The chemical problem posed by this site on a DUF4214 domain-containing protein from an Acidobacteriota bacterium was how to cover a largely helical surface where aromatic and aliphatic side chains lay among charged ones. Burying nonpolar groups is generally favorable, whereas burying a charge without a partner is costly. All structures and outcomes here were computed by structure prediction, and none was measured in an assay.

Target sequence: MKQIGNGVIVNQGNWQQQLEANKVAFSQAFVQRSRFTTAYPTSMAPATFVDQLFTKVGVTPSATDRNTAIGEFNNAADISDVAARGRALRDVAENASLQQQELNRAFVLMQYFGYLRRDPNGGQDTDYTGYDFWLTKLNQFNGNFINAEMVKAFIESSEYRGRF

Starting binder, 86 residues: MSKLEAILEQIQFFGDQFIYYAIVDDEESLEELLKEVEKTSKEIIKALEEDEETDPDDIKLVKKEFKKLIKLIKEYLKKLRKKRKQ

Folding the sequences together gives this model.
């Protein structure tokens, strides 16, 4: 528990940045493992690489999600680029994982906003790092149109603010 | 930052690791991941149940999410073991 709930794992107020760095490092190391390069050679065209990854994980991506993953190679010097392959792998893996977690993220965000609205000072909405964190995650969660639109409507609704 | 948010982020990271290992059918890493997820879920749920301020609905949600991930890993391992026997 202390690794997750009360900040032993969470670095001193910047745990989101440290988690992000860890995810980047893990994905870059993973695409260099021989088991991975044997299954997904560095000579694969980016679209083939991405399409095979999505097929393997059993996800039919939206055109936007597919183009995002392929687009990770746009600024790479060549198709074998470790960082580009790592970002593309991560786009695919997080898509599959996020589909599983989609309802829970919407629920947490709605509960967090309900919690904030009990506070009568509207200025605290702009000072809350948890609110900004979840708004950033919502924007990254583009593939869930219904939940994203619902949460944006709650954030911007004067009726919602007036109820709490 | 809510305690629930941090727990759900950890579950998501476990889910990412499951997907990484499944992409290359790394059975040994999946078995190790399953053990770590099962251990961590028990520790987290125990801590939540011992905290009098924890909303019981949050405990129910965390249990549900860990159970779903554990089931996914177990089912994928079963699939890999079946392929190996053929």
């Amino acid at each position: 528990m202390k690794q997750i709930g009360n900040g032993v794992i969470v670095n001193q107020g910047n745990w989101q940045q440290q988690l992000e760095a860890n995810k980047v490092a893990f994905s870059q190391a993973f695409v260099q493992r021989s088991r991975f390069t044997t299954a997904y050679p560095t000579s694969m065209a980016p679209a083939t690489f991405v399409d095979q990854l999505f097929t393997k994980v059993g996800v039919t991506p939206s055109a936007t999600d597919r183009n995002t993953a392929i687009g990770e190679f746009n600024n790479a010097a060549d198709i074998s680029d470790v960082a580009a392959r790592g970002r593309a792998l991560r786009d695919v893996a997080e898509n599959a994982s996020l589909q599983q977690q989609e309802l829970n993220r919407a629920f947490v965000l709605m509960q967090y906003f309900g919690y904030l609205r009990r506070d009568p000072n509207g200025g605290q909405d702009t000072d809350y790092t948890g609110y900004d964190f979840w708004l950033t995650k919502l924007n990254q969660f583009n593939g869930n149109f219904i939940n994203a639109e619902m949460v944006k409507a709650f954030i911007e609704s004067s009726e919602y603010r007036g109820r709490f | 930052m809510s305690k629930l948010e941090a727990i759900l982020e950890q579950i998501q990271f476990f889910g990412d690791q499951f997907i990484y290992y499944a992409i290359v059918d790394d059975e040994e890493s999946l078995e190790e991941l399953l053990k770590e997820v099962e251990k961590t879920s028990k520790e987290i749920i125990k801590a939540l149940e011992e905290d009098e301020e924890t909303d019981p609905d949050d405990i129910k949600l965390v249990k549900k999410e860990f159970k779903k991930l554990i089931k996914l890993i177990k089912e994928y391992l079963k699939k890999l073991r079946k392929k190996r026997k053929q």

The binder presented mainly its first helix and the following loop to the target. Each design was built on, and compared with, the best one so far, called the parent.

## Design 1: positions 8, 20 and 65

Introducing L to Y at position 8, Y to W at position 20 and E to L at position 65 lowered the predicted affinity. In the parent's first helix, L8 had grazed target Q101, and Y20 had nestled among target F26, F30, L89 and A93. E65, in the third helix, had hydrogen-bonded to target N104. The variant could not be placed reliably, so crowding by tryptophan and loss of that bond remained only possible causes.

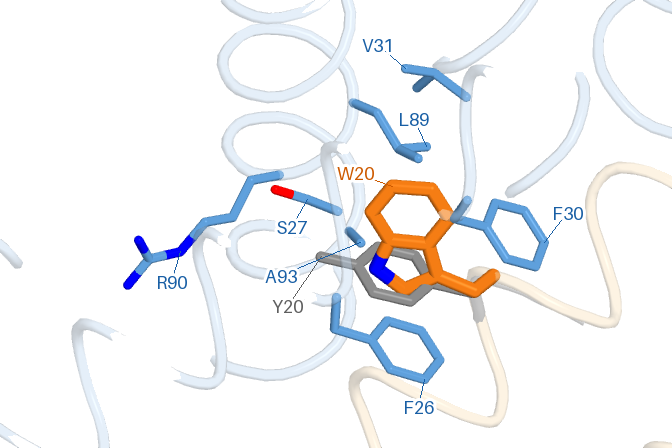
Y to W at position 20 on the parent's pose near target F26, F30, L89 and A93, with the old side chain gray, the new one orange and target residues blue. These views use one predicted model apiece and draw its polar contacts as dashes; the text follows the consensus of the predictions, so the two can differ.

## Design 2: positions 9 and 12

With E to D at position 9 and Q to Y at position 12, the modelled interaction kept about the parent's strength. The binder shifted, and D9 lay against target W15 and L19, where E9 had only brushed L19. Y12 rested on target Q101, while the backbone hydrogen bond from position 12 to target S97 disappeared. Gains and losses may have cancelled.

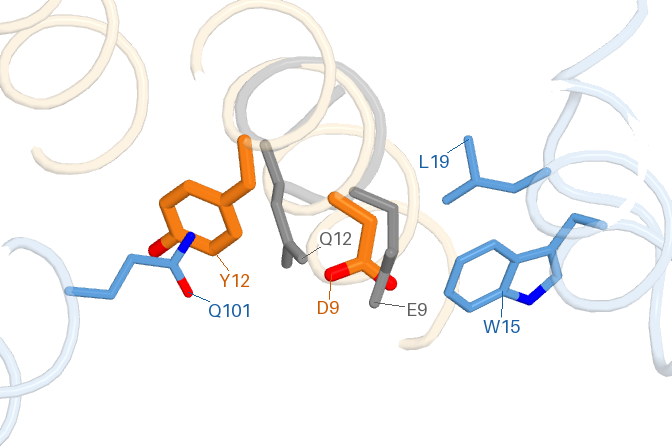
E to D at position 9 and Q to Y at position 12 near target W15, L19 and Q101, with the parent laid onto the new pose.

## Design 3: positions 13, 24 and 65

The computed outcome of F to D at position 13, V to W at position 24 and E to N at position 65 was strongly negative for binding. Binder F13 had covered target L19 and K23, V24 had fitted against target F30, R35 and F36, and E65 had met target N104. No dependable arrangement emerged. Either a charge on a nonpolar contact or a large ring in valine's place could have been disruptive.

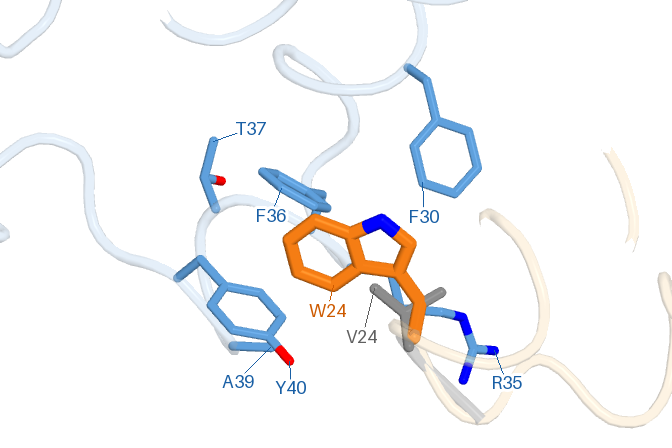
V to W at position 24 on the parent's pose, near target F30, R35 and F36.

## Design 4: positions 20 and 29

Swapping Y to W at position 20 and S to Q at position 29 seemed to hurt predicted binding badly, and left the binder's placement uncertain. S29, in the second helix, had scarcely reached target R33. Because both designs with W20 had lost ground, suspicion fell on fitting its double ring beside target F26 and F30, although that swap was never made alone.

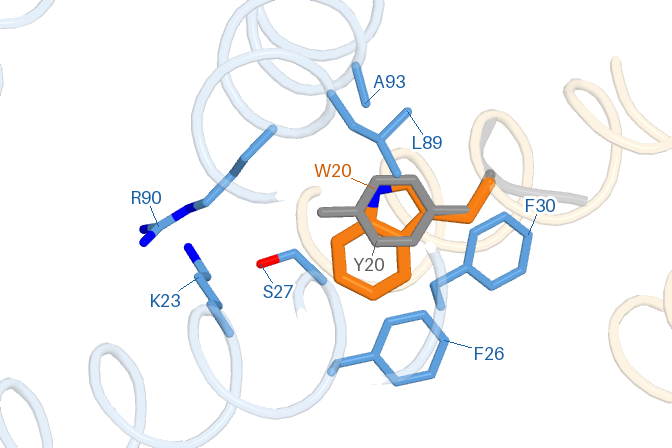
Y to W at position 20 on the parent's pose, among target F26, F30, L89 and A93.

## Design 5: position 12

Introducing Q to S at position 12 raised the predicted affinity, and this design became the parent. S12 held no lasting target contact, not even the earlier backbone hydrogen bond to target S97. The binder shifted, however, bringing its E5 against target W15. A small side chain may have let the helix settle more favorably than either glutamine or tyrosine had.

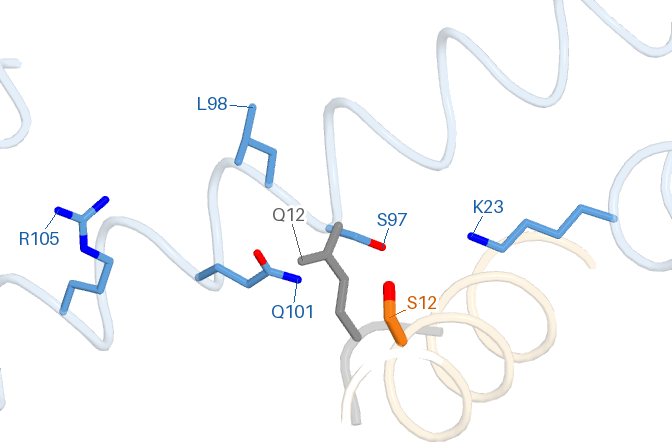
Q to S at position 12, near target S97, L98 and Q101.

## Design 6: positions 1 and 21

With M to Q at position 1 and Y to Q at position 21, the modelled interaction lost strength. Position 1 stayed free of the target. The binder's Y21 ring had lain against target F26 and F30, whereas Q21 only skimmed target F30 and R33. As the binder moved, its F13 also lost target L19 and N22. An amide was probably a poor substitute for an aromatic face.

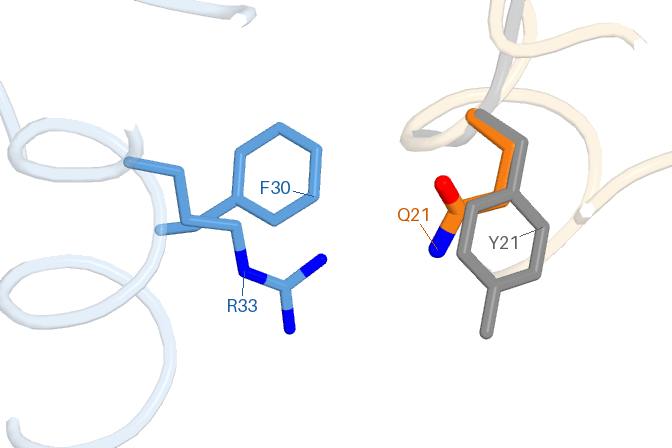
Y to Q at position 21 near target F30 and R33, with the parent laid onto the new pose.

## Design 7: positions 21, 26 and 28

The computed outcome of Y to Q at position 21, D to W at position 26 and E to W at position 28 was strongly negative, with no reliable placement. Besides again removing the ring at position 21, these swaps eliminated the salt bridge between binder loop residue D26 and target R35. E28 had no regular partner. Losing aromatic packing and a charge pair together plausibly explained the larger drop.

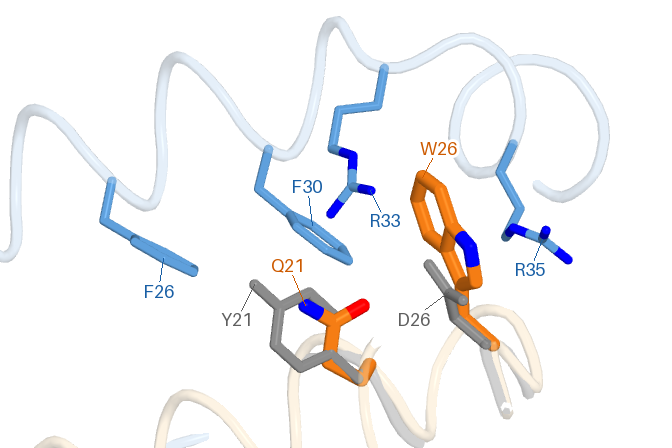
D to W at position 26 and Y to Q at position 21 on the parent's pose, near target F26, F30, R33 and R35.

## Design 8: position 47

Swapping A to E at position 47 seemed not to matter for predicted binding. Neither side chain engaged the target from this spot in the second helix, so the added charge presumably faced solvent. The swap was not kept.

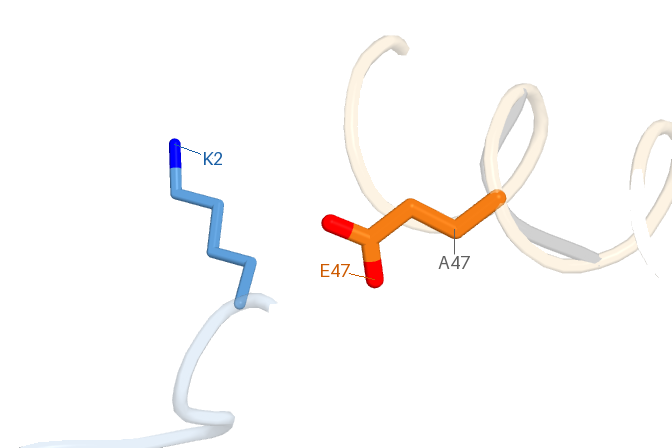
A to E at position 47 with target K2, showing the parent laid onto the new pose.

## Design 9: positions 2, 14 and 40

Introducing S to E at position 2, F to M at position 14 and T to S at position 40 greatly raised the predicted affinity, and all three passed into the new parent. Binder S2 had hardly reached target W15. In the shifted complex, the longer E2 lay against it and formed a hydrogen bond. Positions 14 and 40 stayed out of contact but could have influenced the fold, so the gain could not be assigned to E2 alone.

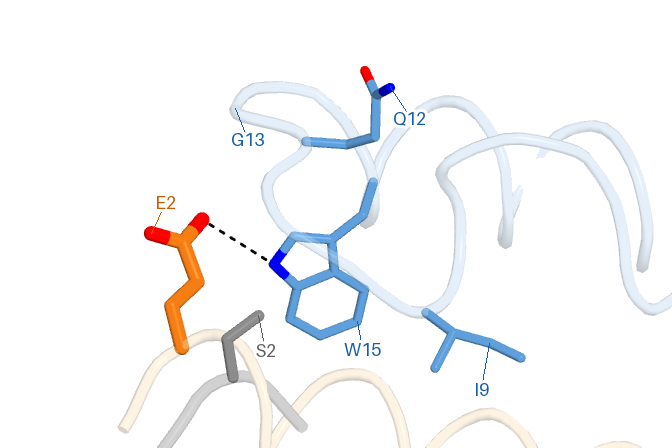
S to E at position 2, near target I9, Q12, G13 and W15.

## Design 10: positions 2, 24 and 39

With E to I at position 2, V to Y at position 24 and K to D at position 39, the modelled interaction lost much of its strength. Binder I2 no longer held target W15, and position 39 remained clear of the target. Y24 added target F30, A39 and Y40 to valine's partners, R35 and F36, but binder Y21 lost a hydrogen bond to target R33. The larger ring may have made its contacts at its neighbors' expense.

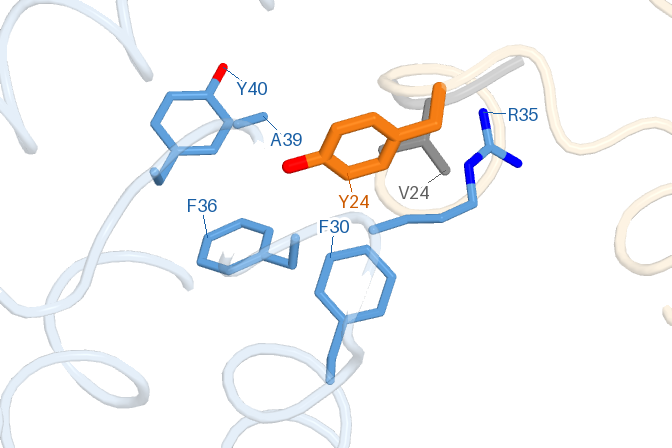
V to Y at position 24 near target F30, R35, F36, A39 and Y40, with the parent laid onto the new pose.

## Design 11: positions 17, 19 and 25

The computed outcome of Q to F at position 17, I to Q at position 19 and D to W at position 25 was strongly negative for binding. Binder Q17 had rested on target F26, I19 on target A93, and D25 had formed a salt bridge with target K56. The variant found no convincing fit. Making a nonpolar contact polar and removing a paired charge were both plausible causes.

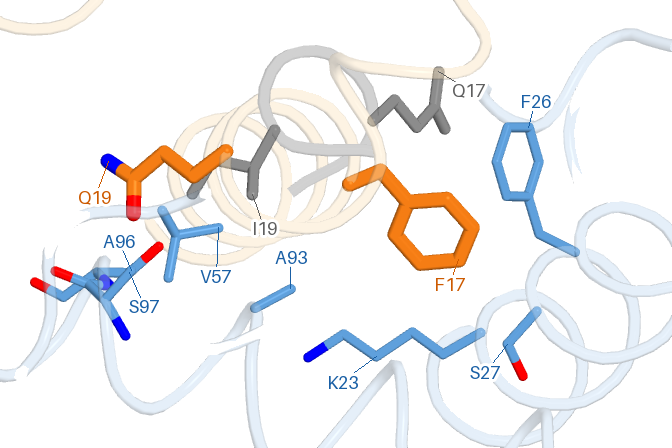
I to Q at position 19 and Q to F at position 17 on the parent's pose, near target F26, V57 and A93.

## Design 12: positions 20 and 44

Swapping Y to R at position 20 and I to M at position 44 seemed to hurt predicted binding severely, leaving no trustworthy complex. Binder I44 had no steady partner on the target, but Y20 had been surrounded by target F26, S27, F30, L89 and A93. That mostly nonpolar pocket probably offered too little compensation for burying a long, charged arginine.

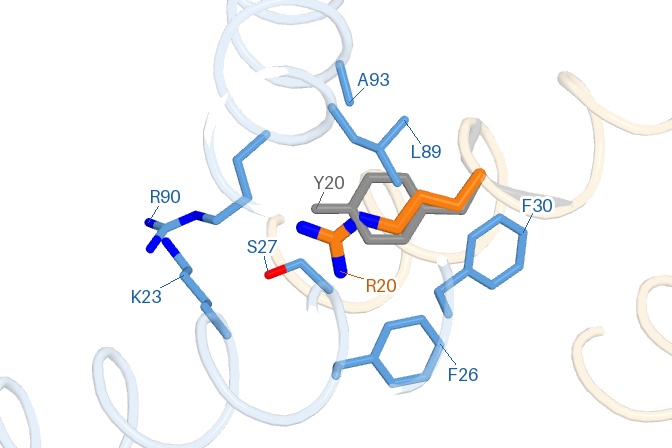
Y to R at position 20 on the parent's pose, among target F26, F30, L89 and A93.

## Design 13: positions 13 and 76

Introducing F to H at position 13 and Y to R at position 76 sharply lowered the predicted affinity. Binder F13 had spanned target L19, N22, K23 and F26, but the smaller, more polar H13 kept only L19. In the third helix, R76 put a positive charge near target K56, which tyrosine had merely brushed. The binder also shifted, pulling its E2 and A6 off target W15. Poorer packing and repulsion may both have contributed.

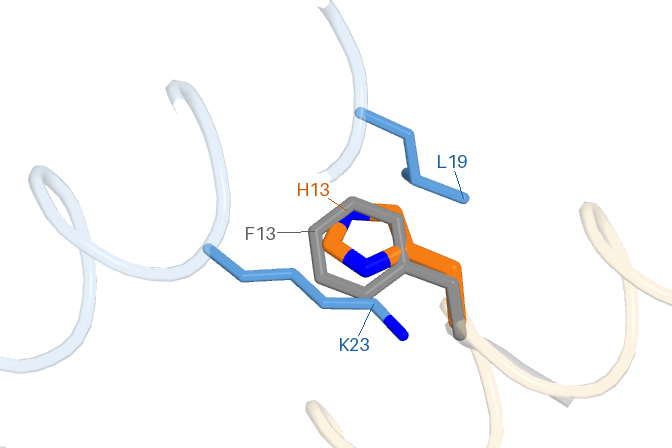
F to H at position 13 near target L19 and K23, with the parent laid onto the new pose.

## Design 14: positions 5, 13 and 17

With E to K at position 5, F to Y at position 13 and Q to M at position 17, the modelled interaction weakened. In the shifted complex, binder K5 only grazed target W15, where E5 had packed. M17 preserved the contact with target F26, while Y13 kept target L19 and K23 but lost N22 and F26. Even one added hydroxyl may have suited this patch poorly, though the other swaps clouded that inference.

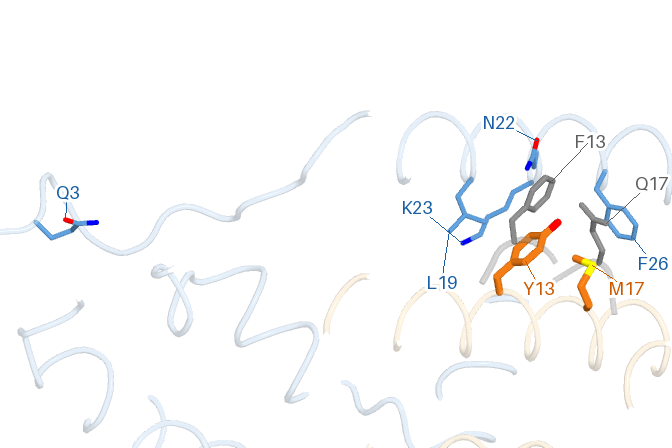
F to Y at position 13 and Q to M at position 17, near target L19, N22, K23 and F26.

## Design 15: position 2

The computed outcome of E to R at position 2 was negative for binding. Arginine lay against target Q12, giving up glutamate's packing and hydrogen bond with target W15. Binder Y21 also lost its bond to target R33. This lone swap supported a preference for glutamate, whose carboxylate can accept a hydrogen bond as arginine's side chain cannot.

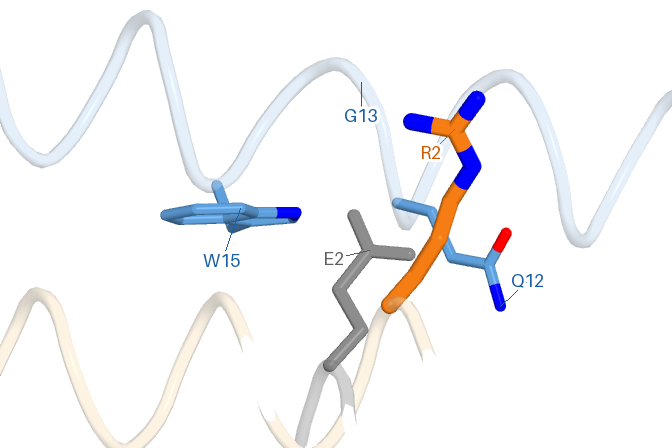
E to R at position 2, near target Q12, G13 and W15.

## Design 16: positions 20 and 68

Swapping Y to A at position 20 and K to D at position 68 seemed to help predicted binding, and both entered the new parent. Binder A20 retained target F26 and F30 but relinquished S27, L89 and A93. The binder repositioned, and D68 in the third helix met target A106, where lysine had found no partner. Binder I19 gained target L98 and E102, and E9 formed a salt bridge with target K23. Unlike tryptophan or arginine, alanine may have made room for a better overall fit, though its effect was not separated from that of D68.

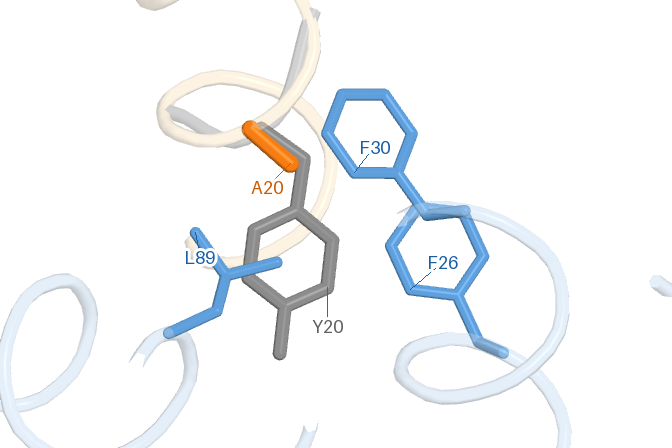
Y to A at position 20 near target F26, F30 and L89, with the parent laid onto the new pose.

## Design 17: positions 10 and 71

Introducing Q to N at position 10 and K to R at position 71 left the predicted affinity about the same, and neither was kept. Binder N10 lay against target I4, which glutamine had only brushed. R71 retained target F113 but lost M110. Both swaps conserved the chemistry, and their effects were presumably small or offsetting.

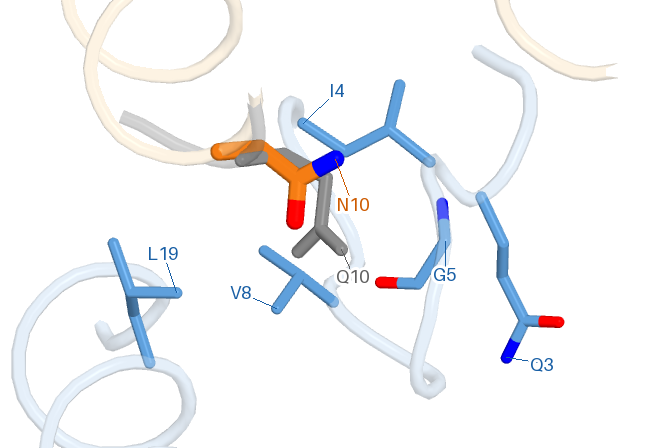
Q to N at position 10, near target I4, V8 and L19.

## What the predictions favored

Design 16 was the best overall, with a confidently modelled interface and far better predicted binding than the start. It carried the new residues E2, S12, M14, A20, S40 and D68.

Final sequence: MEKLEAILEQISFMGDQFIAYAIVDDEESLEELLKEVEKSSKEIIKALEEDEETDPDDIKLVKKEFKDLIKLIKEYLKKLRKKRKQ

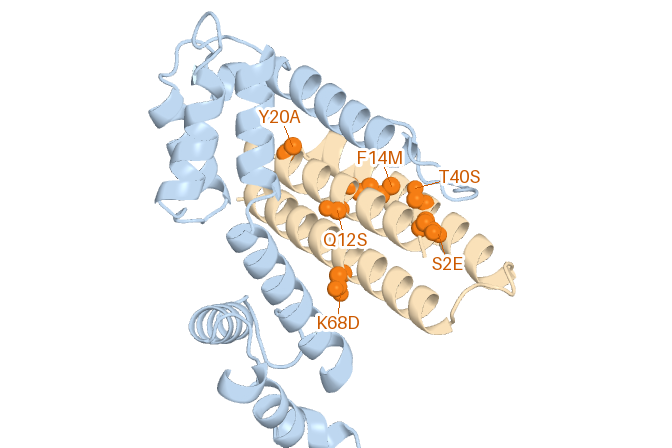
The final complex, with the target pale blue, the binder pale orange and side chains that differ from the start as orange spheres.

The predictions favored a first helix with a nonpolar face fitted to the target's hydrophobic strip. Binder F13 covered target L19 and F26, the Y21 ring and small A20 shared target F26 and F30, and compact V24 met target F30 and F36. Aliphatic I19 and I23 reached target L98 and V57, respectively. Small serine was preferred at binder position 12, as was glutamate over arginine at position 2, although E2 finally lay against target N11 while binder E5, A6 and E9 covered target W15.

Around this core, the models favored acidic binder residues facing basic target ones: E9 with K23, D25 with K56, and D26 with R33 and R35. The binder's third helix added packing through D68, K71 and L72 around target A106, M110 and F113.

The changes to avoid, mostly inferred from combined swaps, were tryptophan or arginine at binder position 20, large rings at 24, more polar residues at 13, 19 or 21, loss of the loop's acids, and positive charge beside target K56. The predictions rewarded the fit of the whole binder more than the reach of any one side chain.